# Side-chain edits to a minibinder against an HD superfamily phosphohydrolase

How can a small helical protein fit a surface where acidic, basic and nonpolar groups lie side by side? This site on a metal-dependent HD superfamily phosphohydrolase poses that problem. Covering nonpolar surface generally pays, but stripping water from a charge is costly unless a suitable partner replaces it.

Target sequence: MSGWQAGLERRWSEPHRHHHDRTHLADVLAALDELAAGGEPFDAEVVRTAAWFHDAVYDPRADDNEERSAELALELLPSDENPSEVARLVRITRTHAADAGDSNAAALCDADLSVLASDRERYDRYADNVRREYAHVPDADFHAGRAAILVGFLERAALFTTATGRARWESPARANLDREIATLRSR

The starting minibinder, 69 residues long: MEMTAEEIRERLIRTLVDDDPDIDREALVAFLESISDEEVRRFRNIYLLFSSQGGADGYIEYFARFINQ

All structures and binding changes described here were computed, and none was measured. Each design made one edit to the best design so far and was compared with it.

## Q53E

The binder's Gln53, in helix 3, hydrogen-bonded to target Arg146 and lay against target Ile149. Replacing it with glutamate gave a predicted gain, and the edit was kept.

Glu53 formed a salt bridge with Arg146, stayed against Ile149, touched target Phe153 and hydrogen-bonded to target Tyr126, while its backbone bonded to target His96. Glutamate has nearly the shape of glutamine, so the likely advantage was a negative charge beside the arginine at no cost in space.

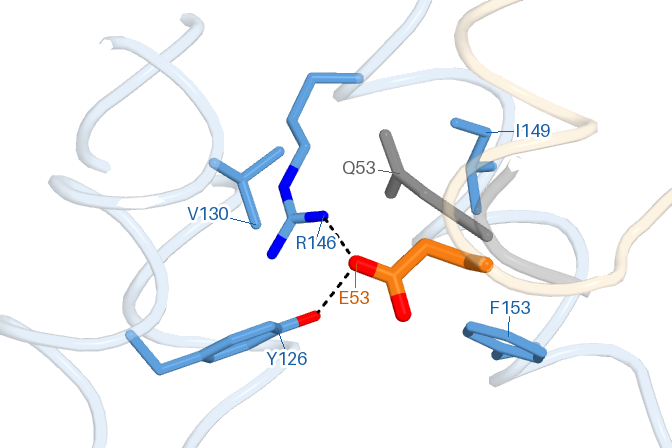
Q53E, with the old side chain in gray, the new one in orange, and target residues including Tyr126, Arg146 and Phe153 in blue. Dashes in these pictures mark polar contacts in a single prediction; the discussion ignores those that don't recur across predictions.

## L48K

Leu48 of helix 3, which rested on the target's loop residues Arg61 and Asp63, became lysine. The result was a large predicted loss, so leucine stayed.

Lys48 kept both contacts, added target Ala62 and hydrogen-bonded to the Arg61 backbone, but formed no salt bridge with Asp63. Confining its charge in the interface may have cost more than the new contacts returned.

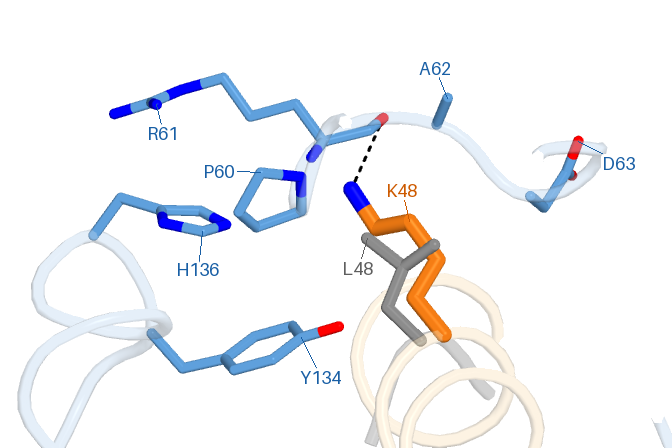
L48K beside target Arg61, Ala62, Asp63 and Tyr134.

## S51L

Ser51, also in helix 3, only grazed target Glu66. Leucine in its place brought a predicted gain and was carried forward with Glu53.

Leu51 reached target Asp63 and Arg94. Even charged residues have nonpolar carbon segments, and leucine probably covered these, filling space that serine had left open.

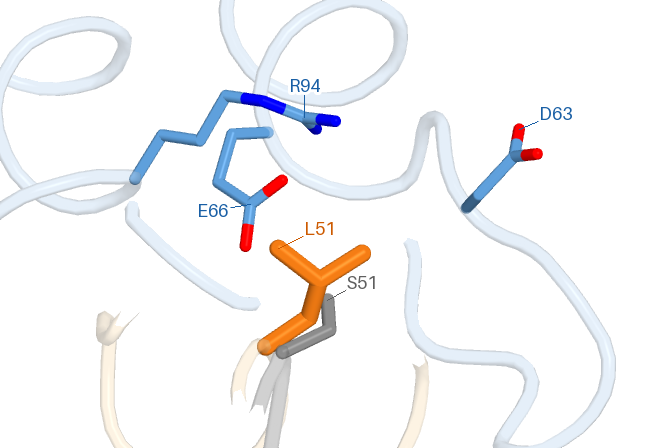
S51L among target Asp63, Glu66 and Arg94.

## A56W

Ala56, at the start of helix 4, sat against target Arg94, and a hydrogen bond joined their backbones. Tryptophan here produced a large predicted loss and was dropped.

Trp56 preserved those interactions and also touched target Thr95, while binder Tyr47 switched its hydrogen bond from Arg94 to target Asp63. The bulky ring may have disturbed the arrangement around Arg94, although the contacts hardly account for so large a loss.

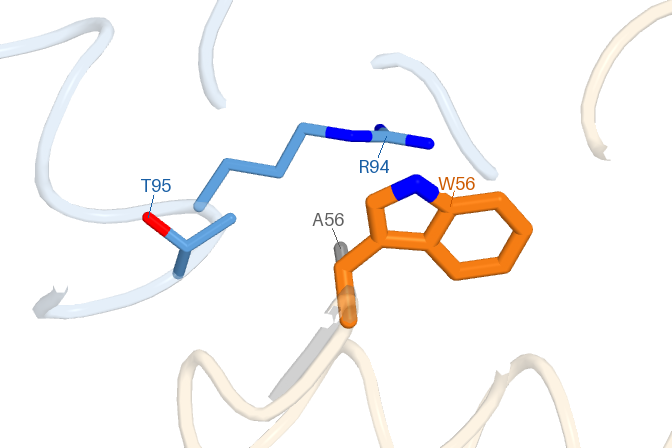
A56W next to target Arg94 and Thr95.

## I46V

Ile46 of helix 3 lay over target Gly145 and was shortened to valine. Predicted binding was essentially unchanged, and isoleucine was retained.

Val46 still covered Gly145, which suggests that the extra carbon of isoleucine contributed little.

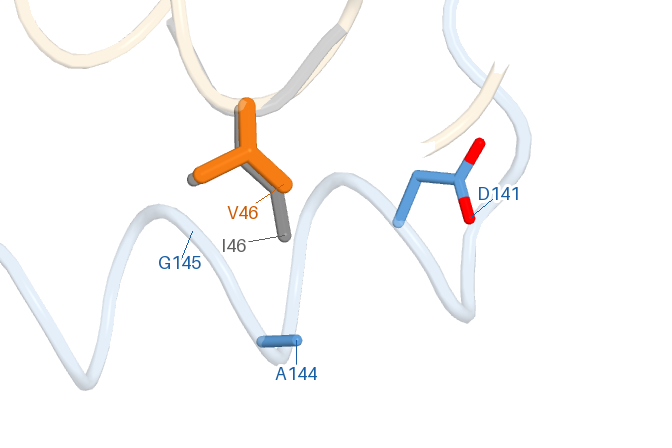
I46V near target Asp141, Ala144 and Gly145.

## R65V

In helix 4, Arg65 made a salt bridge with target Glu155. Exchanging it for valine brought neither a predicted gain nor a loss, so the edit was not adopted.

Val65 had no lasting contact with the target. The bridge was apparently dispensable, as often happens when water can solvate both charges.

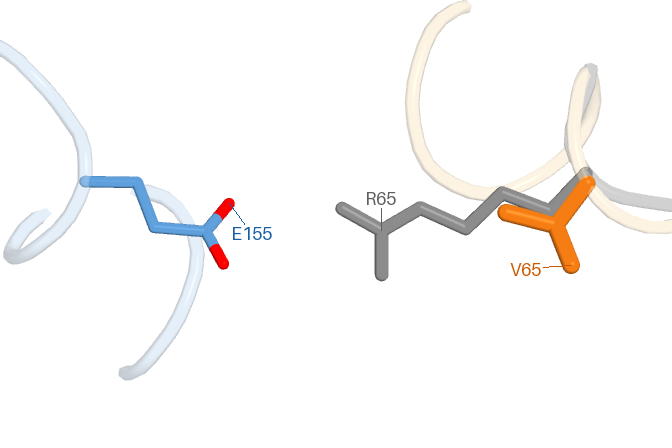
R65V with target Glu155.

## R42K

Arg42 of helix 3 leaned on target Asp141 and paired with its charge. With lysine there, modelled binding held level, and arginine stayed.

Lys42 still touched Asp141 but made no salt bridge, so this ion pair also seemed to be worth little.

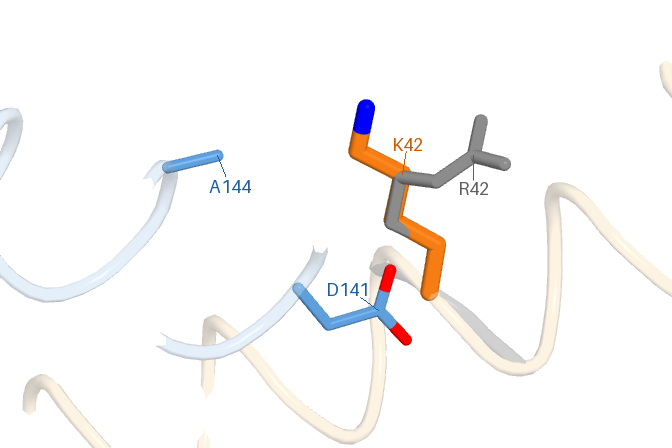
R42K beside target Asp141 and Ala144.

## F50D

The ring of Phe50, in helix 3, covered target Ala148 and Ile149. A large predicted loss followed its replacement by aspartate, and the edit was discarded.

Asp50 touched only Ile149. Hydrogen bonds from binder Asn45 to target Asp141 and from binder Ala56 to target Arg94 also disappeared. A short, charged side chain was probably a poor cover for this nonpolar patch.

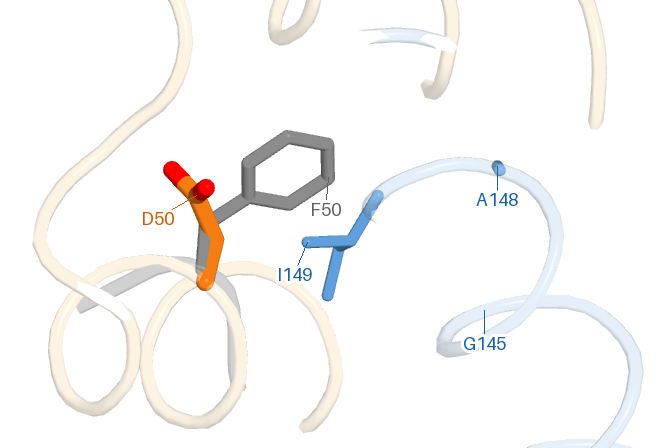
F50D facing target Gly145, Ala148 and Ile149.

## S52W

Binder Ser52 nestled against target Tyr134, with its backbone hydrogen-bonded to target His20. Enlarging it to tryptophan caused a large predicted loss, so serine remained.

Trp52 touched the target's His20, Asp55, Tyr58, Asn65 and Tyr134. However, binder Glu53 lost its packing against target Tyr126 and Phe153, and binder Gly54 lost its bond to target His96. The ring probably made room for itself by displacing its neighbors, a reminder that more contacts need not mean a better fit.

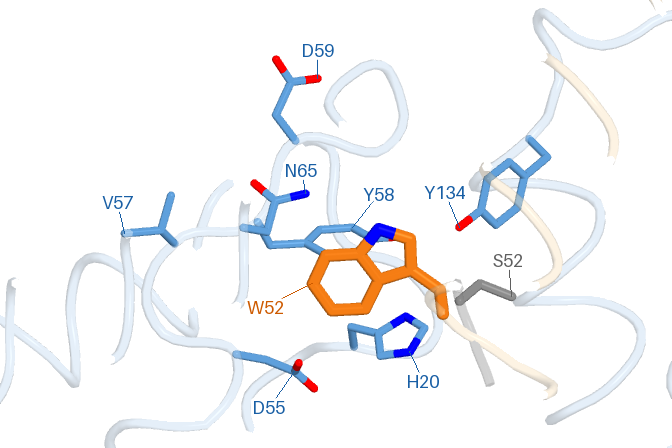
S52W amid target His20, Asp55, Tyr58, Asn65 and Tyr134.

## L51F

Binder Leu51, lying against target Asp63 and Arg94, was changed to phenylalanine. This design showed a predicted loss, and leucine was kept.

Phe51 touched the same pair, but binder Arg44 lost its salt bridge to Asp63 and binder Tyr47 its hydrogen bond to Arg94. Serine had seemed too small here, whereas a rigid ring seemed to crowd the surrounding polar interactions.

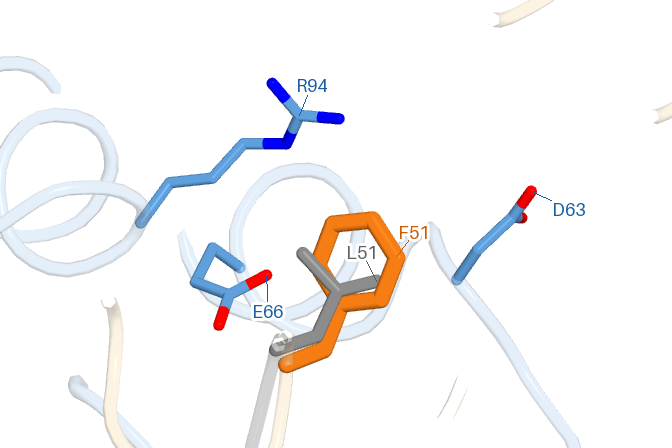
L51F among target Asp63, Glu66 and Arg94.

## G54S

Gly54, in the binder loop between helices 3 and 4, hydrogen-bonded through its backbone to target His96. Serine made no appreciable difference to predicted binding and was not kept.

Ser54 bonded through its backbone to target Arg156 instead and touched target Phe153, which binder Glu53 released. These exchanges may have roughly cancelled.

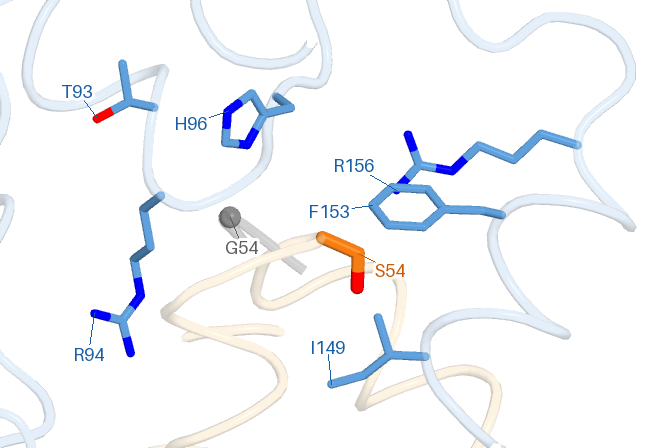
G54S near target His96, Phe153 and Arg156.

## R42E

This edit reversed the charge of binder Arg42, the salt-bridge partner of target Asp141. The prediction stayed about the same, leaving arginine in place.

Glu42 remained against Asp141 despite their like charges. Together with the lysine design, this suggested that charge mattered little at this position.

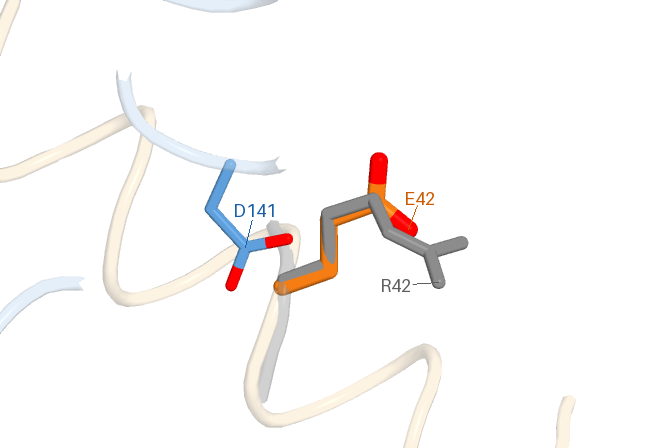
R42E beside target Asp141.

## F50V

Binder Phe50, spanning target Ala148 and Ile149, was this time replaced with valine. The predicted loss was large, and phenylalanine stayed.

Like aspartate, Val50 reached Ile149 but not Ala148. Because valine is nonpolar, charge alone could not explain both losses, and the patch probably needed the reach and breadth of the ring.

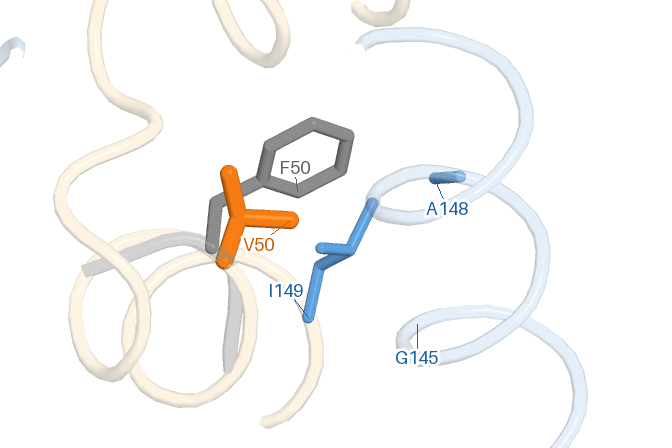
F50V facing target Gly145, Ala148 and Ile149.

## L48Y

Tyrosine replaced binder Leu48, which lay on target Arg61 and Asp63. The edit led to a predicted loss and was set aside.

Tyr48 held those contacts and added target Ala62, but binder Arg44 lost its bonds to Asp63 and the Arg61 backbone, and binder Tyr47 came away from Asp63. With lysine also disfavored, this loop appeared to suit a compact, nonpolar partner.

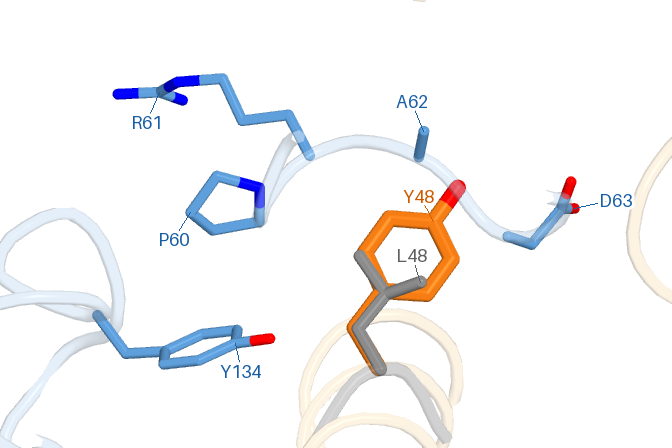
L48Y against target Arg61, Ala62 and Asp63.

## A56Y

Binder Ala56, touching target Arg94 and bonded to its backbone, became tyrosine. A predicted loss resulted, so alanine remained.

Tyr56 made the same contacts, which leaves the loss unexplained. Since tryptophan had also fared poorly, a limited tolerance for bulky rings is a reasonable inference.

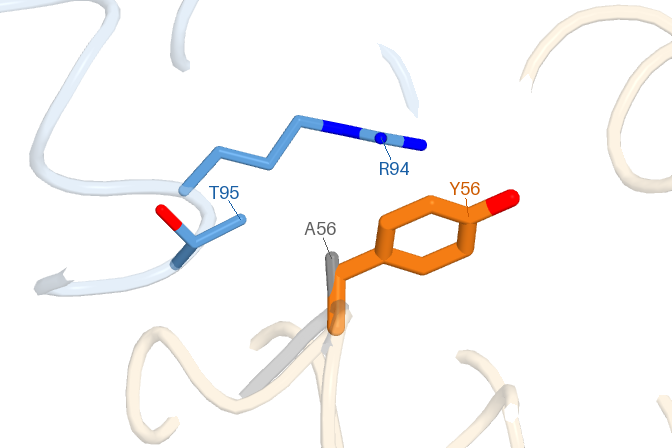
A56Y next to target Arg94 and Thr95.

## G54Q

Binder Gly54, whose backbone bonded to target His96, was changed to glutamine. No clear predicted gain or loss emerged, and glycine was retained.

Gln54 touched the target's Thr93, His96 and Asp112 and hydrogen-bonded to the latter two. Those bonds may only have repaid the cost of dehydrating and immobilizing a flexible side chain.

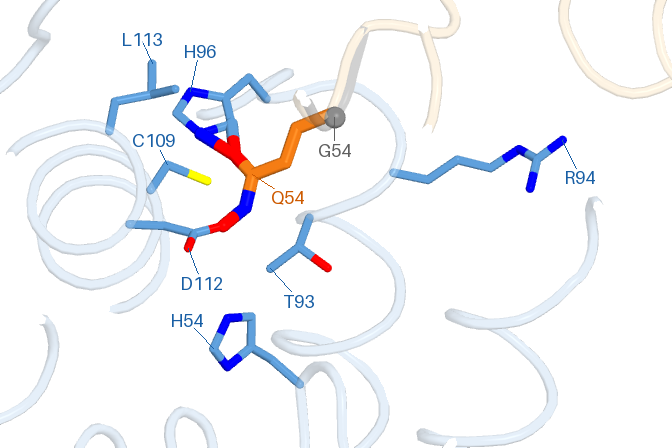
G54Q near target Thr93, His96 and Asp112.

## G55D

Gly55, in the same binder loop, made only glancing contact with target Arg94. Aspartate there yielded a predicted gain and was kept.

The binder's new Asp55 formed a salt bridge with target Arg156, rested on target Phe153 and shared a backbone hydrogen bond with Arg94. It probably helped by pairing with the arginine, and perhaps by making the loop less flexible.

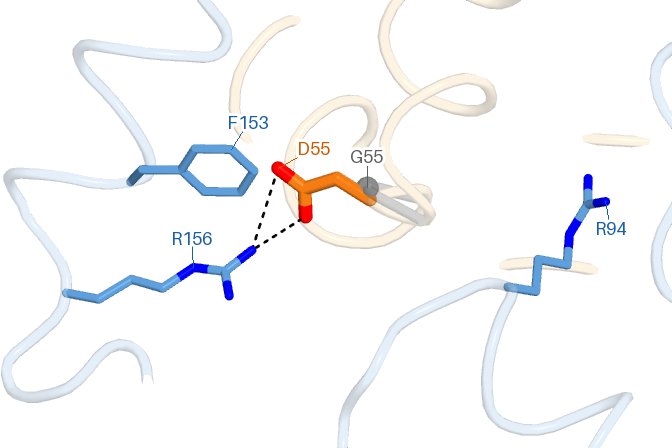
G55D among target Arg94, Phe153 and Arg156.

## Q53E, S51L and G55D together

The best design overall combined these three edits and showed a large predicted gain over the start, with a confidently modelled interface.

Its sequence: MEMTAEEIRERLIRTLVDDDPDIDREALVAFLESISDEEVRRFRNIYLLFLSEGDADGYIEYFARFINQ

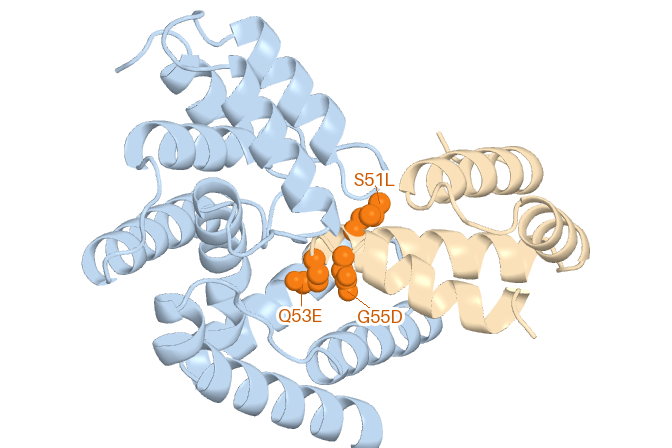
The whole final complex, with the target in pale blue, the binder in pale orange, and the S51L, Q53E and G55D side chains as orange spheres.

## What this target wants from a binder

In the models, helix 3 and the loop after it carried most of the interface. The predictions favored acidic side chains at binder positions 53 and 55, facing target Arg146 and Arg156. They also favored phenylalanine at 50 over target Ala148 and Ile149, leucines at 48 and 51 around target Asp63, and small residues at 52 and 56. Binder positions 42, 46, 54 and 65 tolerated the edits tried, without predicted benefit.

The predictions argued against shrinking binder Phe50, placing lysine at 48, or putting aromatic rings at 48, 51, 52 or 56, where added bulk often came at the expense of a neighbor's interactions.